Review of an antibody Fv designed against a bacterial EVE domain-containing protein

The starting design was an antibody Fv modelled against a helical face of a bacterial EVE domain-containing protein. All structures and outcomes here came from computation, and no affinity was measured.

Starting design: VH: DVQLVESGGGLVQPGGSRKLSCAASGFTFSKYGMHWVRQAPEMGLEWVAYISDDGLRKYYGDTVKGRFTISRDNPKNTLFLQMTSLRSEDTAMYYCARTASPRVKENPFFQYWGQGTSVTVSS VL: NIMLTQSPSSLAVSAGERVTMSCKSTQSLFIRILNKNPLAWYQQKPGQSPKLLIYWGSNRASGVPDRFTGSGSGTDFTLTINSVQPEDLAVYYCHQALDGNTFGGGTKLEIK

Target: MKPIRVFLLKGKESMIDHVKSIQTLGCAYWKKSRNKKLEVGDICYLYLIGKGHYQVRYRLEVVDTSCVREDSSCWITPFQADENCYKLIPTFTMYEGKELSLDTLEEIGINRHTQFKELNEFQEDFLNKYFE

In silico complex, binder last:
């Protein structure tokens, strides 16, 4: 069995309503980039920017690395079709507390400006507690 | 009482391979992540690797990444370290270690250590 | 990478003396939400495996005598042995568990 990789991922609620996508479609879609190289089975802790969040809200699993995004109804800005996206599904319900702020992430060693980062053992175990 | 017993050390040539074992008893092995820590002769301690309780998450020190593989067999209460491409600087006493608590938030420090098994890489 | 620098590298004292040794981290270890520093001290006597002495910077592990005191926060940590005993002959290591588990180089304590 391949070891599981674990990442922090940030998402802006001002462009795409990620919460709506997860709650109504059962998944989130993510555009590929040079710095974002995900594989099926990877875990992403999703930090949401905006809309009263500013917290890690979801623990997601990558289930497809080459899908057509189908979340047009969740876009706040004009939809941009993409036929080669990541598809991620929640592994637990939304975290609704206030402890997983950017300040907390910085204290456990995650730079405030980081948009995507593979987590170390301490960071992963710390965040996992909130999604059990 | 918690007991950890390492085995599988010995003399090996550079470029060679060796698999270490750690037999665990006195606790529920499948509830704890496990570690390997090594100590070269007359030198300090160096963390080598970690494996989560379910075996699905693994982390390695920079000096062994790509050469060593940590694994576990929970039904048999056994931790393993597969070493390959061995170098003279891998010569050390190898310890398996368990944290005081299963959660890093509570106590991530190494309360329980085995007696160690010695690996010597010599030409 | 978080590096730990211990000083002095070695020292020799008479039984009954007070000893201090230092561990300095290249970045702060303090976690405000936990109000804790993920730093520990270990004792390793000749021919033995390491033994956990102090965890979270200042908490004594079970069975550790009162003469051992850990203090400090952030980047600067101190282990103090208030009245050294002959059985304290050992190398002492600090260890950070925040990022990648790093050990200091050790402080060797000898008893005259």
């Amino acid at each position: 069995m391949k070891p599981i990789r674990v990442f922090l991922l940030k998402g802006k609620e001002s462009m795409i309503d990620h919460v709506k996508s997860i709650q109504t479609l059962g998944c989130a879609y993510w555009k590929k980039s040079r710095n974002k190289k995900l594989e099926v089975g990877d875990i992403c802790y999703l930090y949401l920017i905006g809309k009263g969040h500013y917290q890690v809200r979801y623990r997601l699993e990558v289930v497809d690395t080459s899908c057509v995004r189908e979340d047009s109804s969740c876009w706040i800005t004009p939809f941009q079709a993409d036929e080669n996206c990541y598809k991620l599904i929640p592994t637990f319900t939304m975290y609704e507390g206030k402890e997983l702020s950017l300040d907390t992430l910085e204290e456990i060693g995650i730079n405030r400006h980081t948009q995507f980062k593979e987590l170390n053992e301490f960071q992963e175990d710390f965040l996992n507690k909130y999604f059990e | 009482d918690v007991q950890l017993v390492e085995s599988g050390g010995g003399l090996v040539q550079p470029g060679g391979s060796r698999k270490l074992s750690c037999a665990a008893s006195g606790f529920t092995f499948s509830k704890y992540g496990m570690h390997w820590v090594r100590q070269a002769p007359e030198m300090g301690l160096e963390w080598v690797a970690y494996i989560s309780d379910d075996g699905l998450r693994k982390y390695y020190g920079d000096t062994v990444k790509g050469r060593f593989t940590i694994s576990r067999d929970n039904p048999k209460n056994t931790l393993f370290l597969q070493m390959t491409s061995l170098r003279s600087e891998d010569t050390a006493m190898y310890y398996c270690a368990r944290t005081a608590s299963p959660r890093v938030k509570e106590n991530p420090f190494f309360q329980y250590w085995g007696q160690g098994t010695s690996v010597t890489v010599s030409s | 990478n978080i590096m730990l620098t211990q000083s002095p590298s070695s020292l020799a004292v008479s039984a009954g003396e007070r000893v201090t040794m230092s561990c300095k981290s290249t970045q702060s270890l303090f976690i405000r939400i936990l109000n804790k520093n993920p730093l520990a001290w270990y004792q390793q006597k000749p021919g033995q495996s390491p033994k956990l002495l102090i965890y979270w910077g200042s908490n004594r592990a079970s069975g550790v005598p009162d003469r051992f005191t850990g203090s400090g926060s952030g980047t600067d940590f101190t282990l103090t042995i208030n009245s050294v005993q002959p059985e304290d002959l050992a190398v002492y290591y600090c260890h950070q568990a925040l990022d990648g588990n790093t050990f200091g180089g050790g402080t060797k304590l000898e008893i005259k």

Binder residues carry H: or L: for the heavy or light chain, target residues have no prefix, and numbering is sequential along each chain.

CDR-H2 reached from M1 and I4 to E121 and E124, while CDR-H3 lay along F122, D125 and K129. CDR-L1 met E107 and covered the hydrophobic I108, F122 and F126, and CDR-L3 hydrogen-bonded to N120 and E121. This was the initial working design, against which variants were compared until one replaced it.

The first variant, H:Y50R + H:R103Q, replaced a tyrosine resting on E121 and an arginine salt-bridged to D125 and E132. Scoring suggested poorer binding. The variant could not be placed reliably, so the cause remained open.

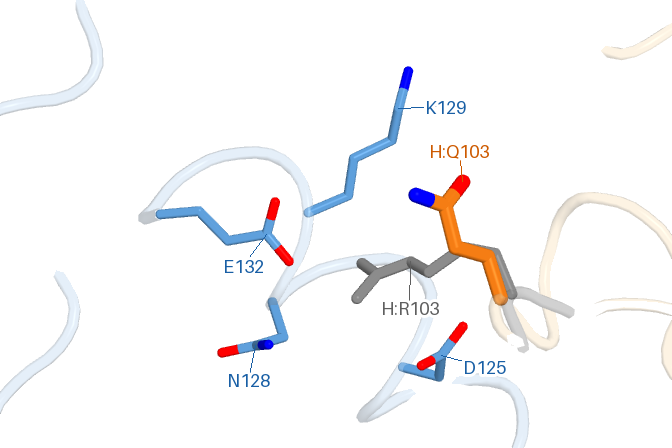
H:R103Q overlaid on the earlier pose near D125, K129 and E132, with the old side chain gray, the new orange and target residues blue. Here and below, any dashes link polar atoms that lie close in one sampled model; a bond that most other predictions lack is treated as absent in the text.

L:L34E replaced a leucine lying against F126. Predicted binding deteriorated sharply versus the working design. No dependable pose emerged, but a carboxylate probably suited this aromatic surface poorly, since burying charge is costly.

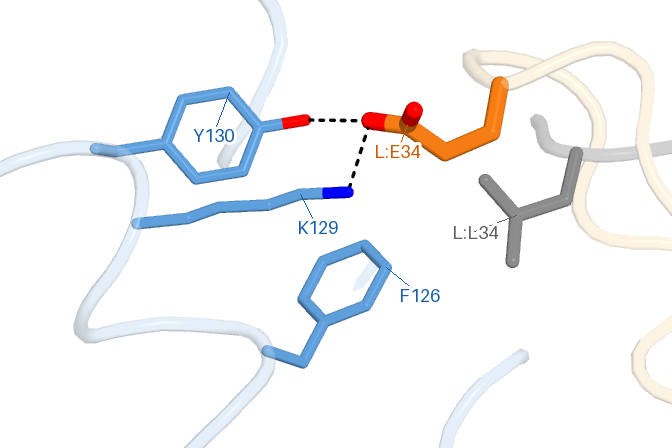
L:L34E beside F126, K129 and Y130.

H:Y50K + H:R57N changed the tyrosine on E121 and an arginine salt-bridged to E124. For predicted binding, the pair was very harmful. The pose was uncertain; losing the ring, the charge pairing or both may have been responsible.

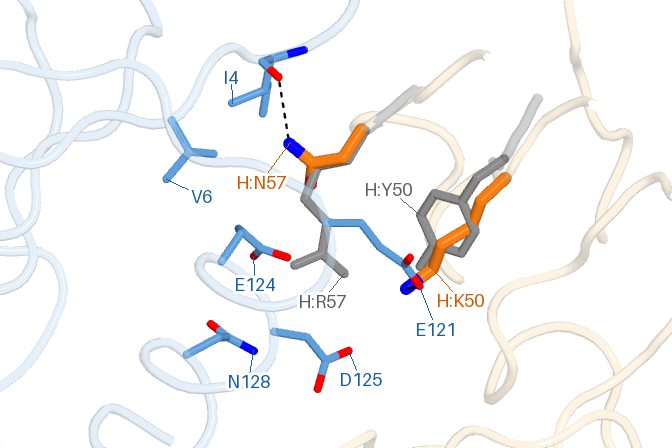
H:Y50K + H:R57N near I4, V6, E121 and E124.

H:Y50F + L:I33W removed that tyrosine's hydroxyl and enlarged an isoleucine touching E99, T104 and F126. Computed affinity turned out far lower. Without a trustworthy pose, crowding by tryptophan could not be distinguished from a need for the hydroxyl.

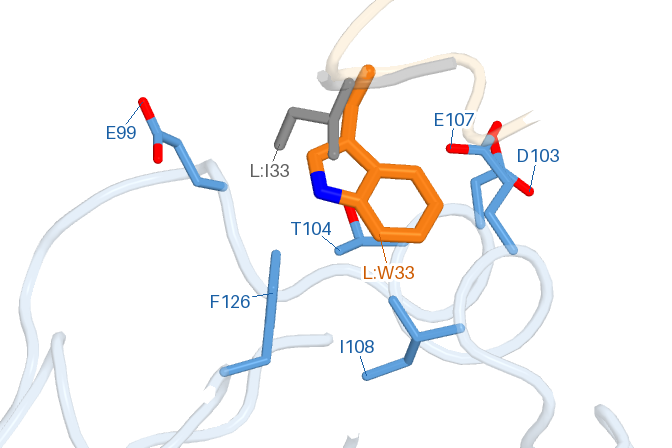
L:I33W overlaid on the earlier pose near E99, T104 and F126.

H:L56F + L:R32Y put aromatic rings in place of a leucine against M1 and I4 and an arginine salt-bridged to E107. Scoring suggested much poorer binding. The new contacts were unresolved, though either rigid ring might have been hard to accommodate.

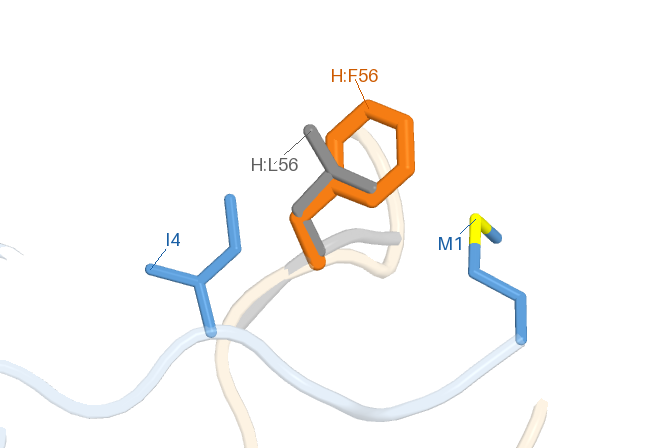
H:L56F beside M1 and I4.

H:K105T + L:R32S shortened a lysine lying against the like-charged K129, along with the arginine on E107. Predicted binding improved greatly, and this became the working design. H:T105 contacted F122, D125 and F126, hydrogen-bonding to D125 through both backbone and side chain. L:S32 traded the salt bridge for a hydrogen bond to E107. Relief of repulsion and a closer fit to the helix plausibly helped, although neither replacement was tested alone.

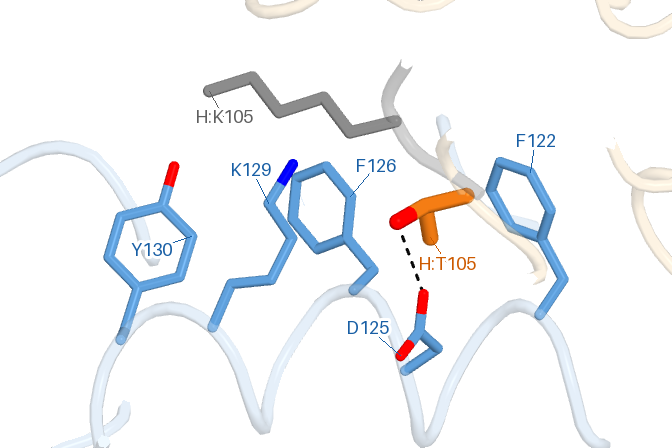
H:K105T among F122, D125, F126 and K129.

H:D54I + L:D99Q replaced two aspartates, the first without a steady contact and the second hydrogen-bonded to N120. The pair was predicted to harm binding and was dropped. H:I54 found no partner, and L:Q99 only grazed G109 and N120. The lost hydrogen bond or an exposed hydrophobic side chain could have accounted for this.

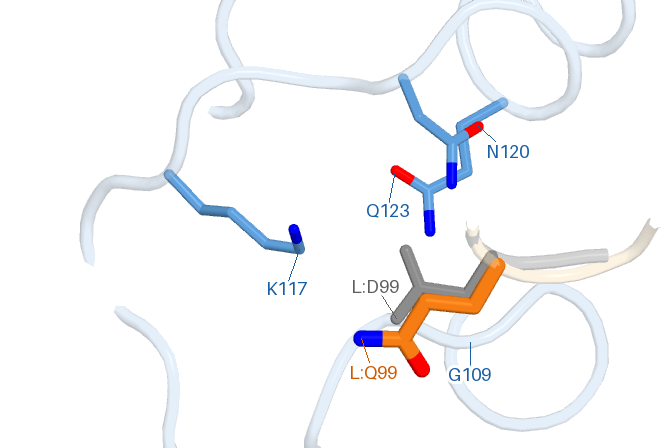
L:D99Q near G109, K117, N120 and Q123.

H:K58Q + H:V104P changed a lysine with no lasting contact and a valine against E121, F122 and D125. Computed affinity turned out higher, and both were carried forward. H:Q58 reached P3, H:P104 stayed on E121 and D125, and L:D99 gained a hydrogen bond to Q123. The added contacts, or stiffening of CDR-H3 by proline, may have supplied the gain.

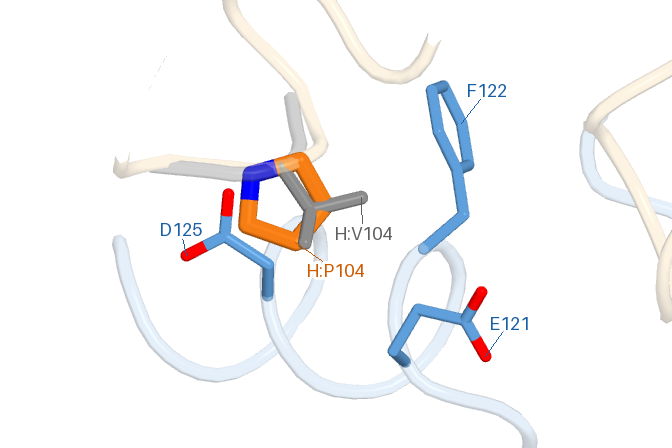
H:V104P beside E121, F122 and D125.

L:N101H replaced an asparagine hydrogen-bonded to E121. Scoring suggested better binding, so histidine joined the working design. It kept that bond, while L:L98 lost a backbone hydrogen bond to N120. These contacts did not explain the improvement.

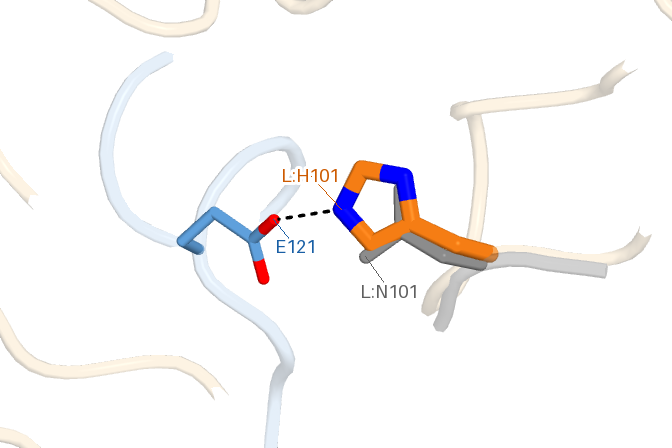
L:N101H beside E121.

H:P108Y + L:G100L enlarged a proline resting on F122 and a glycine brushing N120. Predicted binding deteriorated greatly. H:Y108 only skimmed E121, L:L100 added no contact, and H:Q58, H:Y59 and L:W56 lost their packing against P3, L119 and F122, respectively. Proline and glycine both influence backbone shape, so the loops may have shifted.

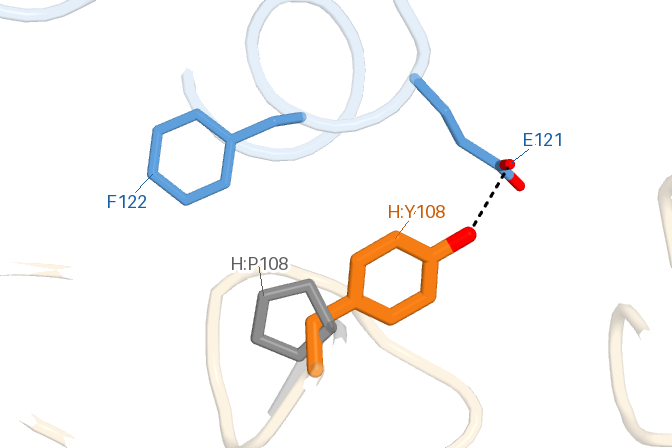
H:P108Y near E121 and F122.

H:T105F replaced the threonine that touched F122 and F126 and by then hydrogen-bonded to D125 and K129. For modelled binding, this was harmful. Phenylalanine lay against D125, F126 and K129 and kept the backbone bond, but lost F122 and both side-chain hydrogen bonds. As the starting lysine had also suggested, the site seemed to prefer a small, hydroxyl-bearing residue.

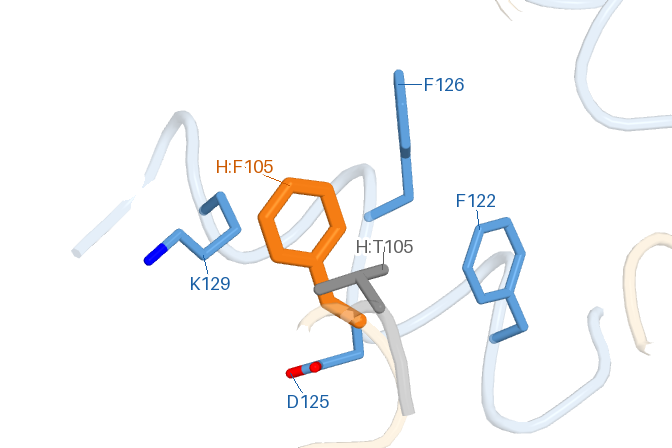
H:T105F among F122, D125, F126 and K129.

H:Y50G + L:I31R removed the ring on E121 and replaced an isoleucine against I108 and F122. Predicted affinity turned out much lower. H:G50 made no stable contact, L:R31 left the hydrophobic pair for E107, and H:Y59 lost L119 and N120. Lost packing at either edited site probably contributed.

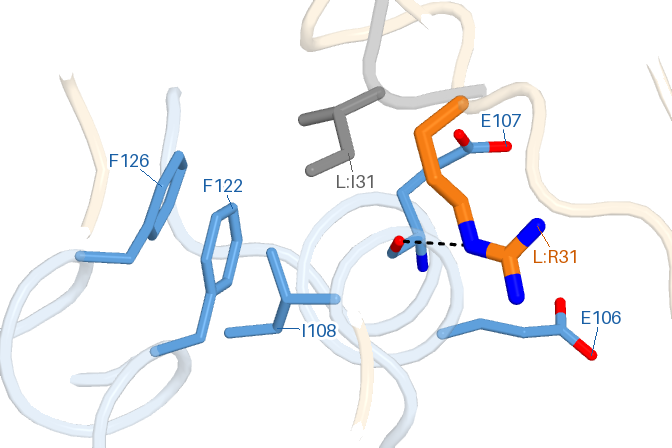
L:I31R near E107, I108 and F122.

H:R57K + L:I31K changed the same isoleucine and the arginine spanning I4, V6 and E124. Scoring suggested far poorer binding. H:K57 kept the E124 salt bridge but lost I4, while L:K31 touched only E107. A charged residue had again abandoned I108 and F122, a likely cost, although the heavy-chain replacement could have shared the blame.

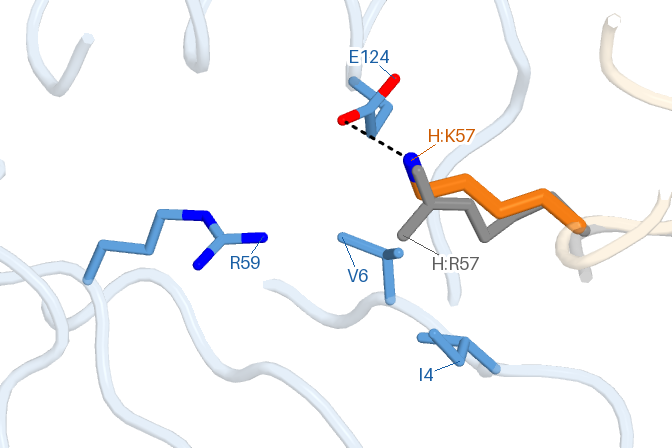
H:R57K among I4, V6, R59 and E124.

L:F30P replaced a phenylalanine in only marginal contact with E107. Modelled binding deteriorated versus the working design. Proline made no steady contact, and L:L98 lost G109 and F122, suggesting that the phenylalanine had helped position the light-chain loops.

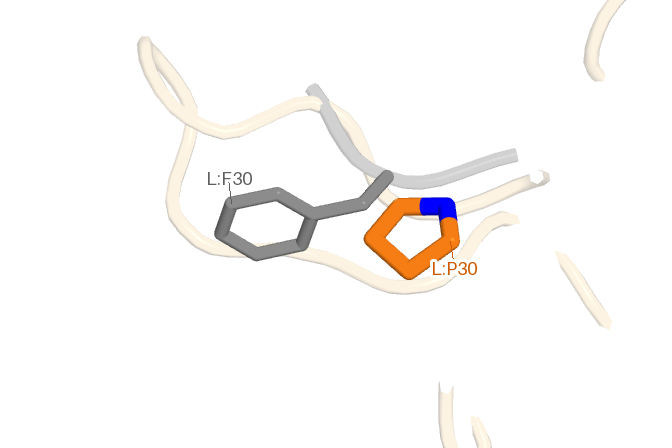
L:F30P, with no target residue close enough to draw.

L:L98M replaced a leucine against I108, G109 and F122. For predicted binding it was essentially inconsequential, and leucine stayed. Methionine kept I108 and G109 but not F122, apparently providing enough hydrophobic cover.

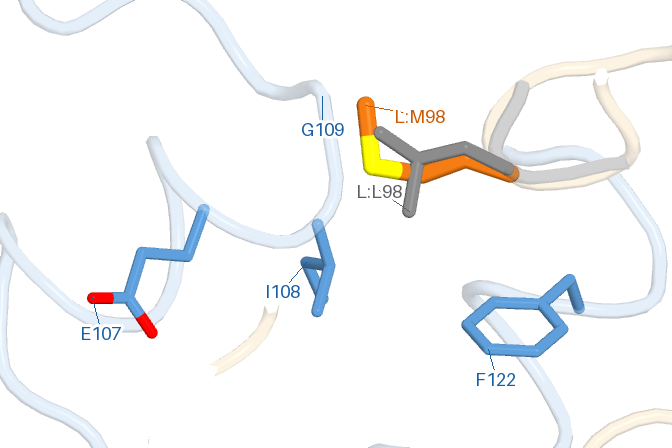
L:L98M near I108, G109 and F122.

H:Y59L + H:R103N replaced a tyrosine hydrogen-bonded to E124 and the L119 backbone, and the arginine paired with D125 and E132. Computed affinity turned out about the same, so neither was kept. H:L59 still lay against N120 and E121, H:N103 scarcely reached D125, and H:R57 took up a bond to the L119 backbone. That bond may have compensated, and the lost salt bridges may have been partly offset by removing a positive charge near K129.

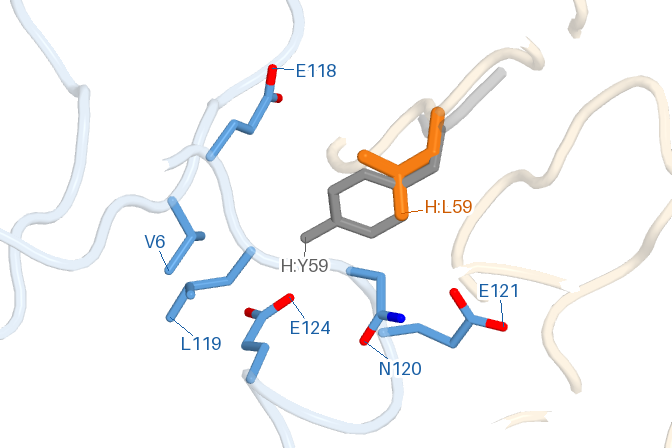
H:Y59L near L119, N120, E121 and E124.

H:P104K replaced the proline on E121 and D125. Scoring suggested much poorer binding. Lysine touched both, plus F122, and made a backbone hydrogen bond to D125, but formed no salt bridge. H:R103 lost its bridge to D125 and H:T105 lost F122. A long, flexible residue probably disturbed a loop that compact valine or proline had supported.

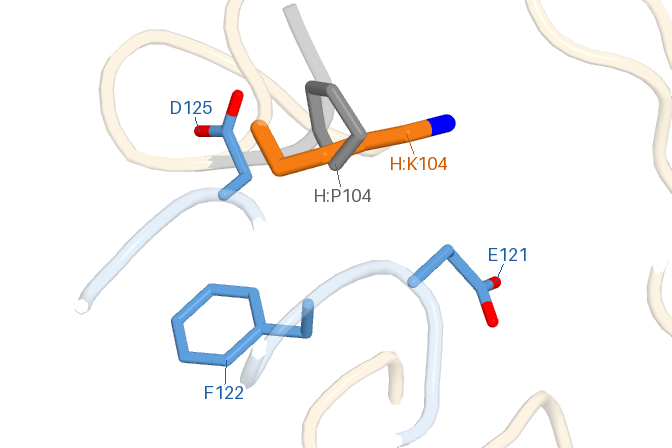
H:P104K beside E121, F122 and D125.

The best design overall carried H:K58Q + H:V104P + H:K105T + L:R32S + L:N101H. It was predicted to bind far better than the start, with a confidently modelled interface.

Final design: VH: DVQLVESGGGLVQPGGSRKLSCAASGFTFSKYGMHWVRQAPEMGLEWVAYISDDGLRQYYGDTVKGRFTISRDNPKNTLFLQMTSLRSEDTAMYYCARTASPRPTENPFFQYWGQGTSVTVSS VL: NIMLTQSPSSLAVSAGERVTMSCKSTQSLFISILNKNPLAWYQQKPGQSPKLLIYWGSNRASGVPDRFTGSGSGTDFTLTINSVQPEDLAVYYCHQALDGHTFGGGTKLEIK

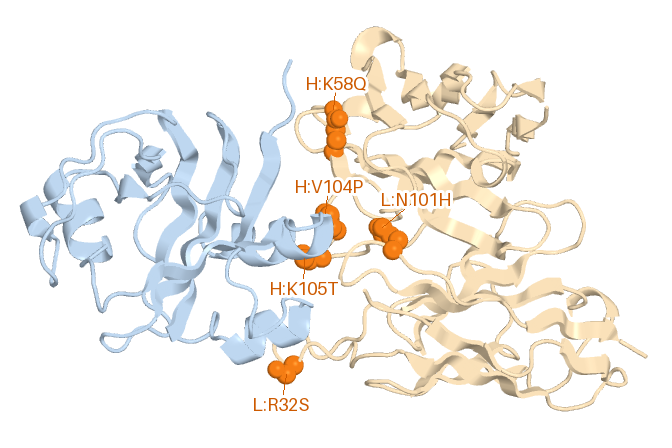
The final complex, with the target pale blue, the binder pale orange and side chains changed from the start as orange spheres.

The predictions favored hydrophobic cover over I108, F122 and F126, supplied by L:I31, L:L34, L:W56, H:P108 and leucine or methionine at L:98. Near D125 they favored a compact CDR-H3, with proline at H:104 and a small hydrogen-bonding threonine at H:105. Around this core, the preferred arrangement placed H:Y50 and L:H101 at E121, H:R57 at E124, H:Q58 at P3, L:S32 at E107, and L:D99 among K117, N120 and Q123. Several of these preferences rested on paired replacements: every variant altering H:Y50 fared worse, but none isolated it.

The predictions argued against charge at L:31 or L:34, lysine at H:104, bulk at H:105 and proline at L:30. Although the surface was rich in acidic residues, added positive charge never helped in the variants tried, and the modelled gains came with close packing and uncharged hydrogen-bonding side chains.